The target is the sterol-binding protein from Phenylobacterium.

Target sequence: MDGLTELTDKVRAHFSAGGASLDHSIRLDLRGEGVIRVEGATVSNAPDPADLVISVSRKDLEALAQGKLNPMTAAITGRLKVSDMGLAMSLMPQVKALLEARTGEA

Starting binder sequence: SREERRRKKEHFRREARAFLRRHEKEAEKLRREAEAAGEGEGGAEAMARFISAYAKWALGNIIYITIMILYFDD

Modelled complex:
């Protein structure tokens, strides 16, 4: 399991590869494991305010990745929190473009 | 361990894409039903179901992209 610095570098690589930027700031809050914050094309670990905050523990994120935790169960029980679902949805095209630029996924 | 990681990535991707497609289609169906029902008791219930399905799709997208970037982008 990668440390915060390695995860942050992976996120940063997506912005470098695509040259894209986000119209809003996003903060992934790892609940005591630190934060990964994106503003424009800049990625940092500072716990500054953001337009969209997504909160989930490292343990629960790993469980989701392994298929051991259902996404809706996580949301209903408060294990995954999204501060503004409408904003999250409006940013999804830009976030998907970042993923596709790095990985080549259609 | 590299083989196991590859298998986990493929499993996650397959499950996530199936989840997203299923909930996207459900949300589209419920949107059309809510539009057809119009105002009133039946329309309000149909709208609530659409909103729930839309939320599931949104959460699926957020989780899928986060996991792909953080755990499977090598």
């Amino acid at each position: 399991m990668d440390g915060l610095t390695e995860l942050t570098d992976k996120v940063r690589a997506h912005f470098s590869a695509g040259g894209a930027s986000l119209d809003h700031s996003i903060r992934l809050d790892l609940r005591g494991e630190g934060v990964i914050r994106v503003e424009g094309a800049t990625v940092s670990n500072a716990p500054d305010p953001a337009d969209l905050v997504i909160s989930v523990s490292r343990k629960d994120l790993e469980a989701l990745a392994q298929g051991k935790l259902n996404p809706m169960t996580a949301a209903i029980t408060g294990r995954l929190k999204v501060s503004d679902m409408g904003l999250a949805m409006s940013l999804m095209p830009q976030v998907k473009a970042l993923l596709e630029a790095r990985t080549g996924e259609a | 361990s590299r083989e196991e990681r590859r298998r986990k990535k493929e499993h996650f991707r397959r499950e996530a894409r199936a989840f997203l497609r299923r909930h996207e289609k459900e949300a589209e169906k419920l949107r059309r039903e809510a539009e057809a029902a119009g105002e009133g008791e039946g329309g309000a219930e149909a709208m609530a179901r659409f909103i729930s399905a839309y939320a599931k799709w949104a959460l699926g997208n957020i989780i899928y992209i986060t996991i792909m970037i953080l755990y499977f982008d090598d």

None of these binders has been made or assayed, so every structure and binding effect described is a computed prediction.

## Mutant 1: N61T

The starting binder is the first reference, and it has no reliably modelled pose from which to read contacts. What happens when N61T replaces its Asn61, in helix 2, with a branched threonine?

Prediction: Computed binding goes down. The pose remains uncertain, so no contact explains the drop, and Asn61 stays.

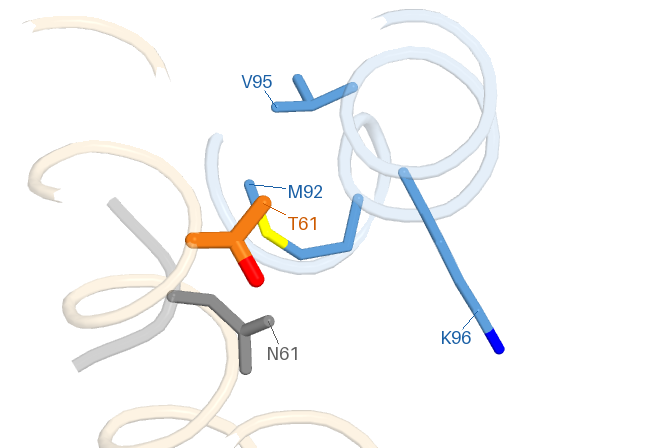
N61T near target Met92, Val95 and Lys96, with the old side chain in gray, the new one in orange and target residues in blue. The close-ups each come from a single predicted structure, whose polar contacts are dashed; the text counts only contacts that most of the models share.

## Mutant 2: Y71F

Y71F removes the hydroxyl from binder Tyr71, late in helix 2, whose partners are also undefined. Does the hydroxyl matter?

Prediction: The mutation is predicted to be neutral. The binder still has no dependable placement, and the reference is unchanged.

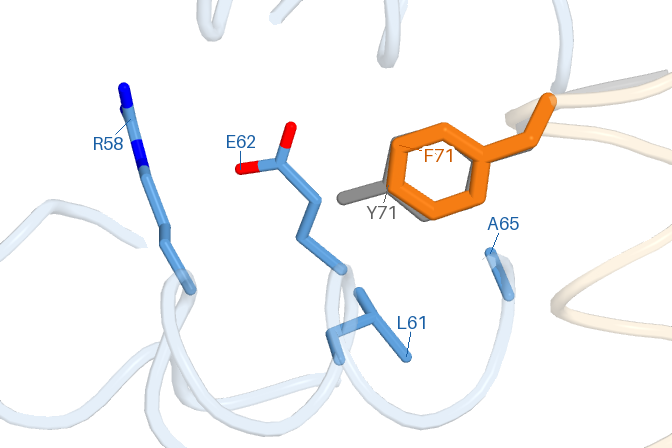
Y71F with target Arg58, Leu61, Glu62 and Ala65.

## Mutant 3: L70F

One position earlier, L70F exchanges binder Leu70 for a larger, aromatic side chain. How does binding respond?

Prediction: Predicted affinity decreases. With neither design reliably placed, the cause is unclear. Leu70 is retained.

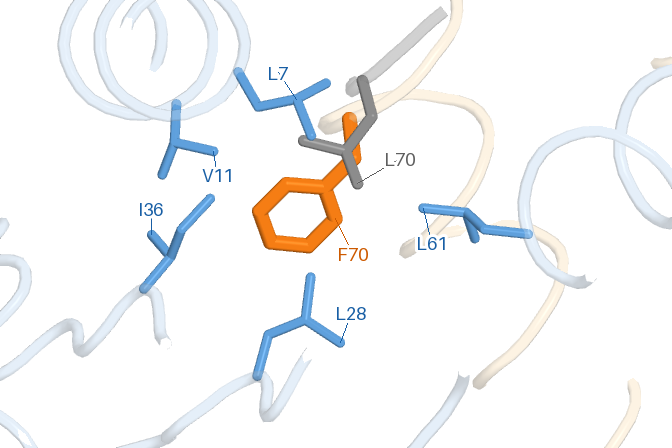
L70F with target Leu7, Val11, Leu28, Ile36 and Leu61.

## Mutant 4: I65T

Binder Ile65 lies in helix 2, again without assignable contacts. What follows when I65T makes it smaller and more polar?

Prediction: Computed binding goes up, and this mutant becomes the reference. The binder now takes a defined pose, with Thr65 against target Lys96. Threonine may suit the neighborhood of a charged lysine better than the wholly nonpolar isoleucine does.

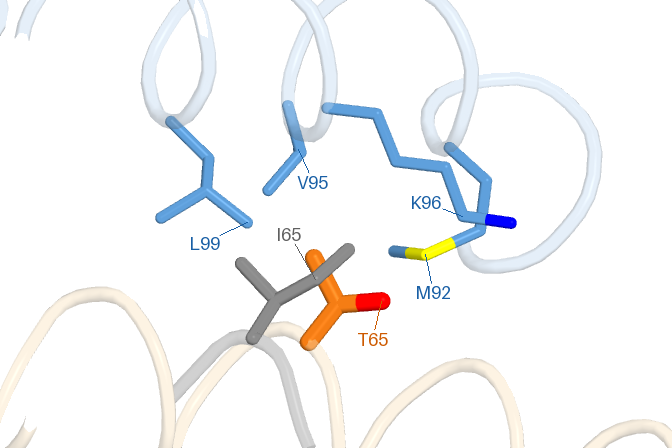
I65T with target Met92, Val95, Lys96 and Leu99.

## Mutant 5: I62T

Binder Ile62, in helix 2, nestles against target Met85, Ala88 and Met92. What does the same substitution, I62T, do here?

Prediction: It is predicted to impair binding, so Ile62 stays. Thr62 touches target Ile54 in place of the former partners. This hydrophobic patch probably needs a larger, nonpolar side chain and offers little to a hydroxyl.

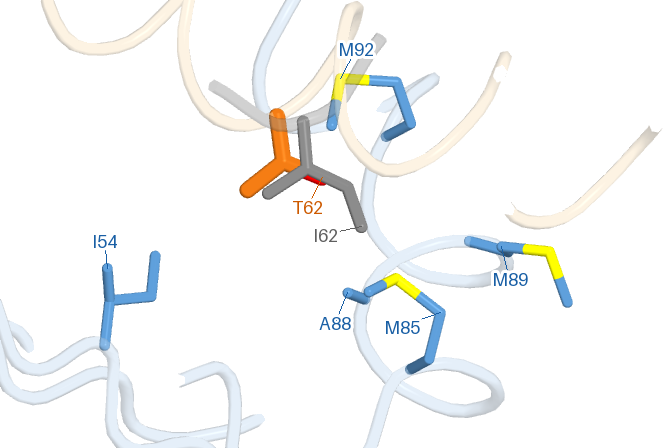
I62T with target Ile54, Met85, Ala88 and Met92.

## Mutant 6: K56R, N61W, I69E

In binder helix 2, Lys56 touches target Met72, Asn61 meets target Met89 and hydrogen-bonds to Lys96, and Ile69 rests on target His14 and Leu99. What is the joint effect of K56R, N61W and I69E?

Prediction: Computed binding goes down sharply, and the mutant, which has no trustworthy pose, is set aside. Glutamate may put a charge into nonpolar packing, and tryptophan may crowd a hydrogen-bonding site, but no single mutation can be blamed.

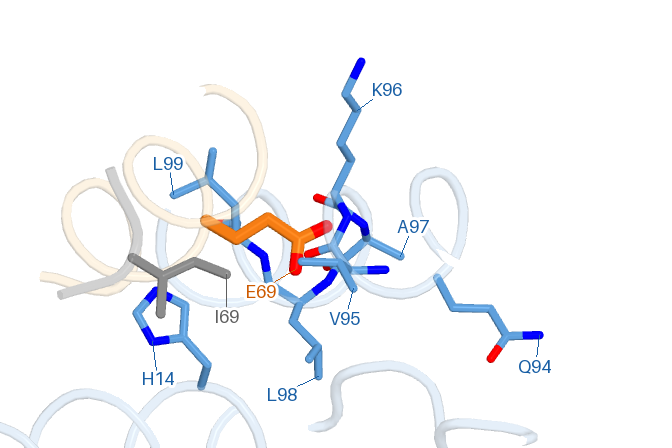
I69E, laid onto the reference pose, with target residues including His14, Val95, Leu98 and Leu99.

## Mutant 7: F12Y, N61Y, I67W

Binder Phe12, in helix 1, touches target Ala65. In helix 2, Asn61 contacts target Met89 and Lys96, while Ile67 meets target Leu61, Leu64 and Ala65. How do F12Y, N61Y and I67W fare together?

Prediction: The combination is predicted to be strongly deleterious and is dropped. The binder can no longer be placed reliably. All three side chains grow, so crowding is plausible, although their effects cannot be separated.

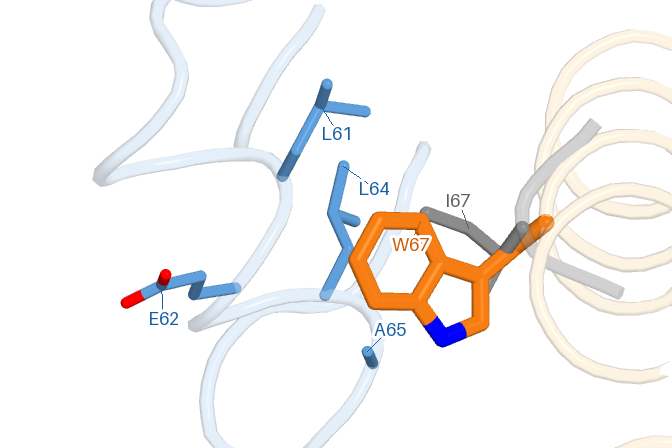
I67W, laid onto the reference pose, with target Leu61, Glu62, Leu64 and Ala65.

## Mutant 8: F19I

Binder Phe19, in helix 1, lies across target Asn70, Pro71 and Met72. What happens when F19I removes its ring?

Prediction: The mutation is predicted to be tolerated, with no clear gain, and the reference stands. Ile19 only grazes target Met72, which suggests that the ring's packing contributes little.

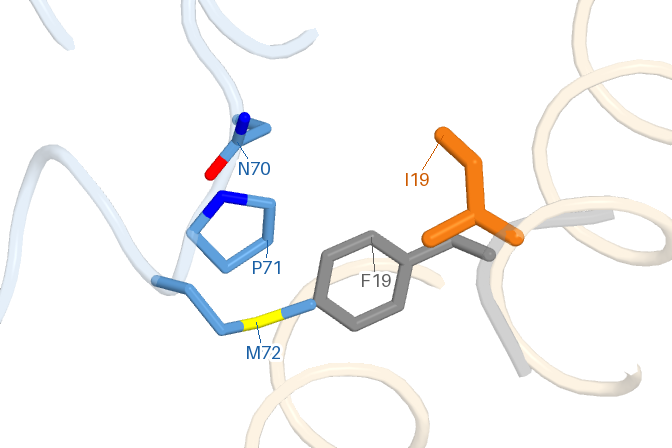
F19I with target Asn70, Pro71 and Met72.

## Mutant 9: I67V

I67V trims a carbon from binder Ile67, the helix 2 residue facing target Leu61, Leu64 and Ala65. Does so small a change register?

Prediction: Predicted affinity increases, giving a new reference. Val67 keeps target Leu64 and Ala65 but leaves Leu61. Helix 1 contacts also rearrange: binder Lys8 reaches target Gln66, Phe12 moves from target Ala65 to Leu64, and Glu15 hydrogen-bonds to target Asn70. The smaller side chain may let the binder settle more comfortably.

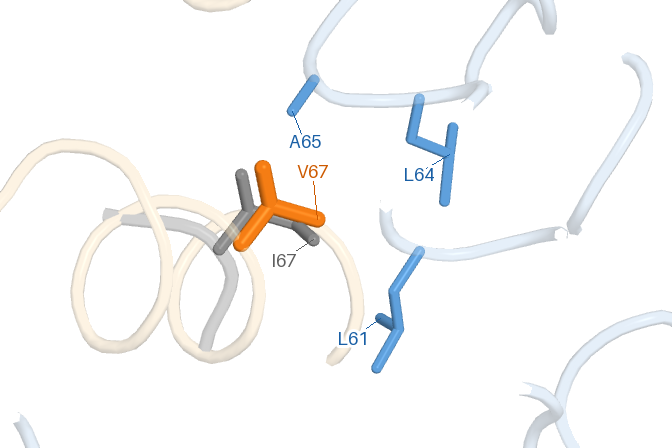
I67V with target Leu61, Leu64 and Ala65.

## Mutant 10: M68Y

Binder Met68, in helix 2, leans on target Leu99. What comes of placing an aromatic ring there with M68Y?

Prediction: Computed binding is about level, and the reference keeps Met68. Tyr68 reaches target Thr103 as well as Leu99, but helix 1 trades contacts, losing the hydrogen bond from Glu15 to target Asn70 among others. Gains and losses may cancel.

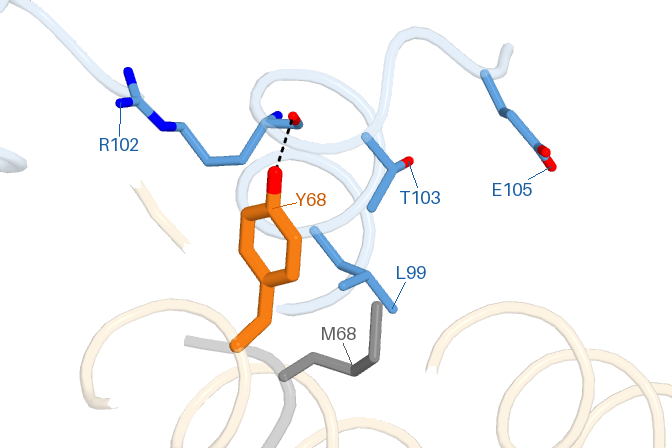
M68Y with target Leu99, Arg102, Thr103 and Glu105.

## Mutant 11: E15I, F19D, G60S

In binder helix 1, Glu15 hydrogen-bonds to target Asn70 and touches Pro71, while Phe19 meets target Met72 and Ala75. Gly60, in helix 2, has no lasting target partner. What do E15I, F19D and G60S do together?

Prediction: The set is predicted to be beneficial, and all three enter the reference. Asp19 takes over the hydrogen bond to target Asn70, Ile15 just brushes target Gly67, and Ser60 meets target Pro71. The relocated bond may help, as may replacing a flexible glycine within a helix, but this mutant isolates neither.

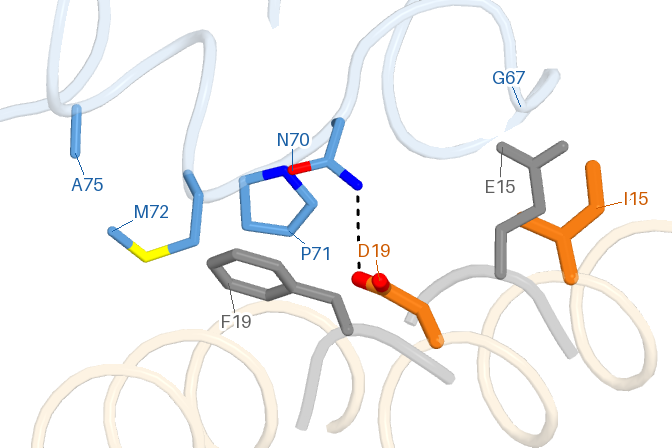
F19D and E15I with target Gly67, Asn70, Pro71, Met72 and Ala75.

## Mutant 12: F12V, Y54H, D73F

Binder Phe12, in helix 1, covers target Leu64 and Ala65, and Tyr54, in helix 2, touches target Met89. Asp73, in the binder's terminal loop, hydrogen-bonds to target His14 and forms a salt bridge with Arg102. What results from F12V, Y54H and D73F?

Prediction: Predicted affinity decreases steeply, and the reference holds. The pose shifts: Val12 meets target Gln66, His54 stays on target Met89, and Phe73 lies against target Lys10 and His14, with a backbone hydrogen bond to Lys10. Binder Asp19 loses its bond to target Asn70. Removing the salt bridge is one plausible cause, though the other mutations may contribute.

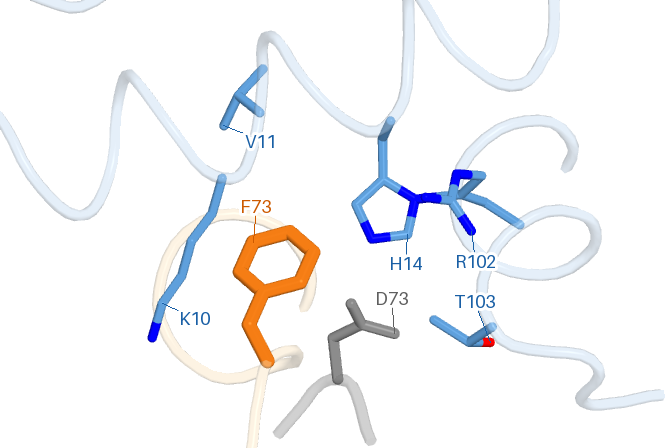
D73F with target Lys10, His14 and Arg102.

## Mutant 13: M68Y

Binder Met68 still contacts target Leu99, but the reference now includes Ile15, Asp19 and Ser60. How does M68Y behave in this background?

Prediction: Here it is predicted to improve binding, and it joins the reference. Tyr68 again spans target Leu99 and Thr103. Some packing is lost elsewhere, but binder Arg13 and Arg17 gain salt bridges to target Glu105, and Tyr54 reaches target Met92. Since the ring has the same partners as in mutant 10, its value seems to depend on how the rest of the binder sits.

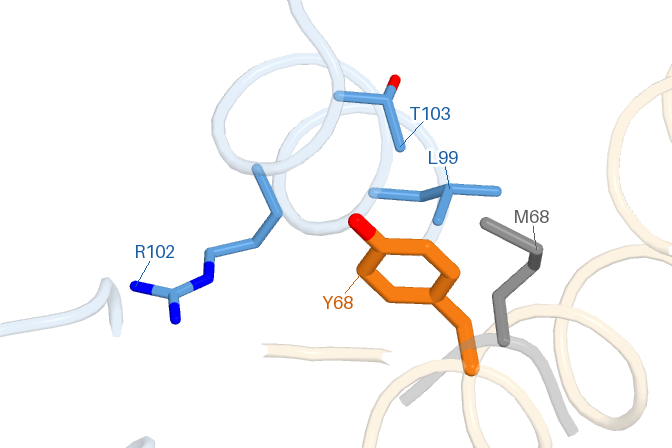
M68Y with target Leu99, Arg102 and Thr103.

## Mutant 14: D19K

Binder Asp19, in helix 1, hydrogen-bonds to target Asn70. What if D19K lengthens the side chain and reverses its charge?

Prediction: The mutation is predicted to be damaging, and Asp19 stays. Lys19 finds no stable partner. New contacts elsewhere, including a hydrogen bond from binder Tyr68 to the backbone of target Arg102, apparently do not make up for losing the bond to Asn70.

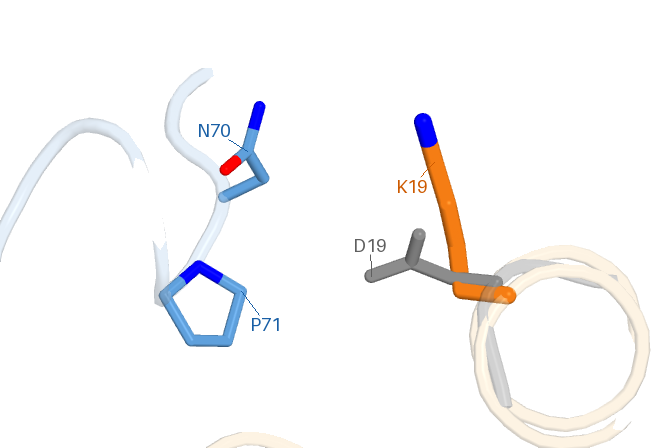
D19K with target Asn70 and Pro71.

## Mutant 15: I51V

Binder Ile51, in helix 2, makes glancing contact with target Met89. What is the effect of shortening it with I51V?

Prediction: Predicted affinity is essentially unchanged, and the reference stays. Val51 skims target Met89 just as lightly, so this position is probably peripheral.

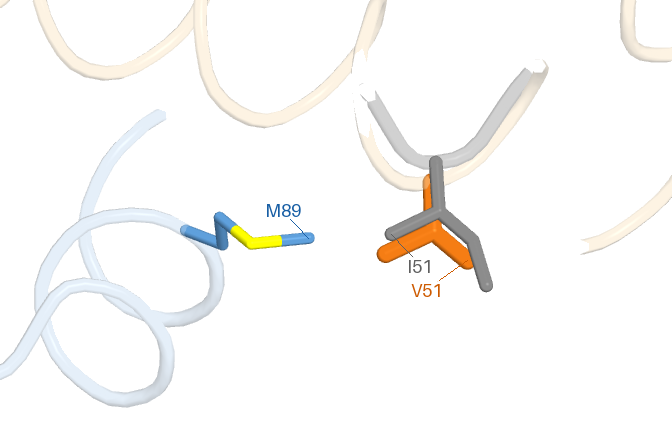
I51V with target Met89.

## Mutant 16: Y68F

Binder Tyr68, in helix 2, rests on target Leu99 and Thr103. What happens when Y68F deletes its hydroxyl?

Prediction: The change is predicted to be neutral and is not carried forward. Phe68 keeps both partners, suggesting that the ring does the work.

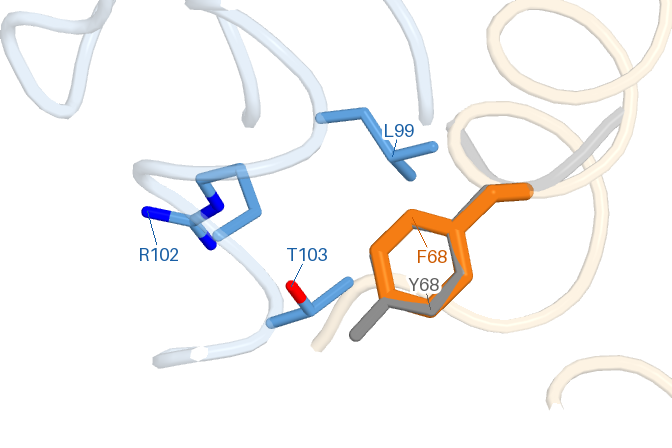
Y68F with target Leu99, Arg102 and Thr103.

## Mutant 17: Y68Q

Y68Q replaces that same ring, lying on target Leu99 and Thr103, with a flexible polar amide. How does it compare?

Prediction: Computed binding goes down, and Tyr68 remains. Gln68 touches target Leu99 but not Thr103, and among other shifts, binder Ala55 loses target Met85 and Met89. Glutamine probably lacks the broad nonpolar face that either ring supplies.

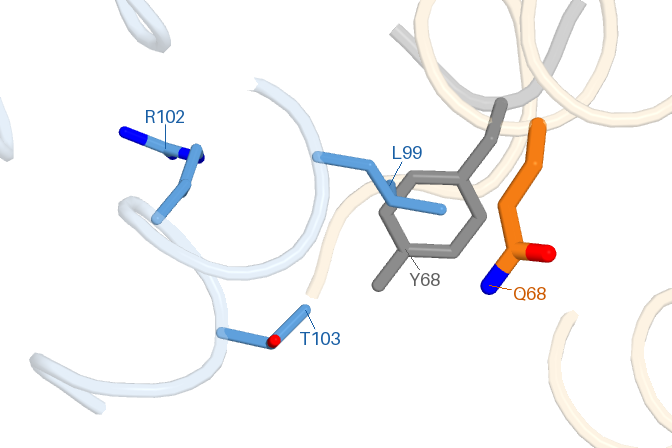
Y68Q with target Leu99, Arg102 and Thr103.

## What the predictions favor

The best design overall is mutant 13, which carries E15I, F19D, G60S, I65T, I67V and M68Y. Its predicted binding is far better than that of the start.

Final binder sequence: SREERRRKKEHFRRIARADLRRHEKEAEKLRREAEAAGEGEGGAEAMARFISAYAKWALSNIIYTTVYILYFDD

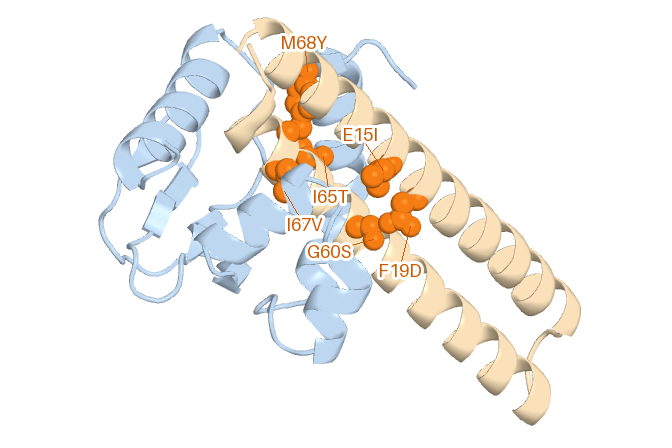
The final complex, with the target in pale blue, the binder in pale orange and side chains that differ from the start as orange spheres.

The predictions favor a largely hydrophobic face on binder helix 2. Its Tyr54, Ala55, Trp57, Ala58 and Leu59 cover the patch around target Met85, Met89 and Met92. Farther along, binder Ile63 meets target Leu64, Pro71 and Leu80, Ile69 meets target Val11 and His14, and Leu70 and Tyr71 meet target Leu7 and Leu61. On this helix, the preferred side chains are a nonpolar isoleucine at 62, a small threonine at 65, a compact valine at 67 and, in the final background, an aromatic ring at 68.

Polar contacts flank that face in the model. Binder Asp19 hydrogen-bonds to target Asn70, Asp73 engages target His14 and Arg102, and Arg13 and Arg17 pair with target Glu105.

The predictions disfavor threonine at binder position 61 or 62, phenylalanine at 70, lysine at 19 and glutamine at 68. Large aromatics at 61 or 67, a charge at 69 and the loss of Asp73 also look best avoided, although each appears only alongside other mutations.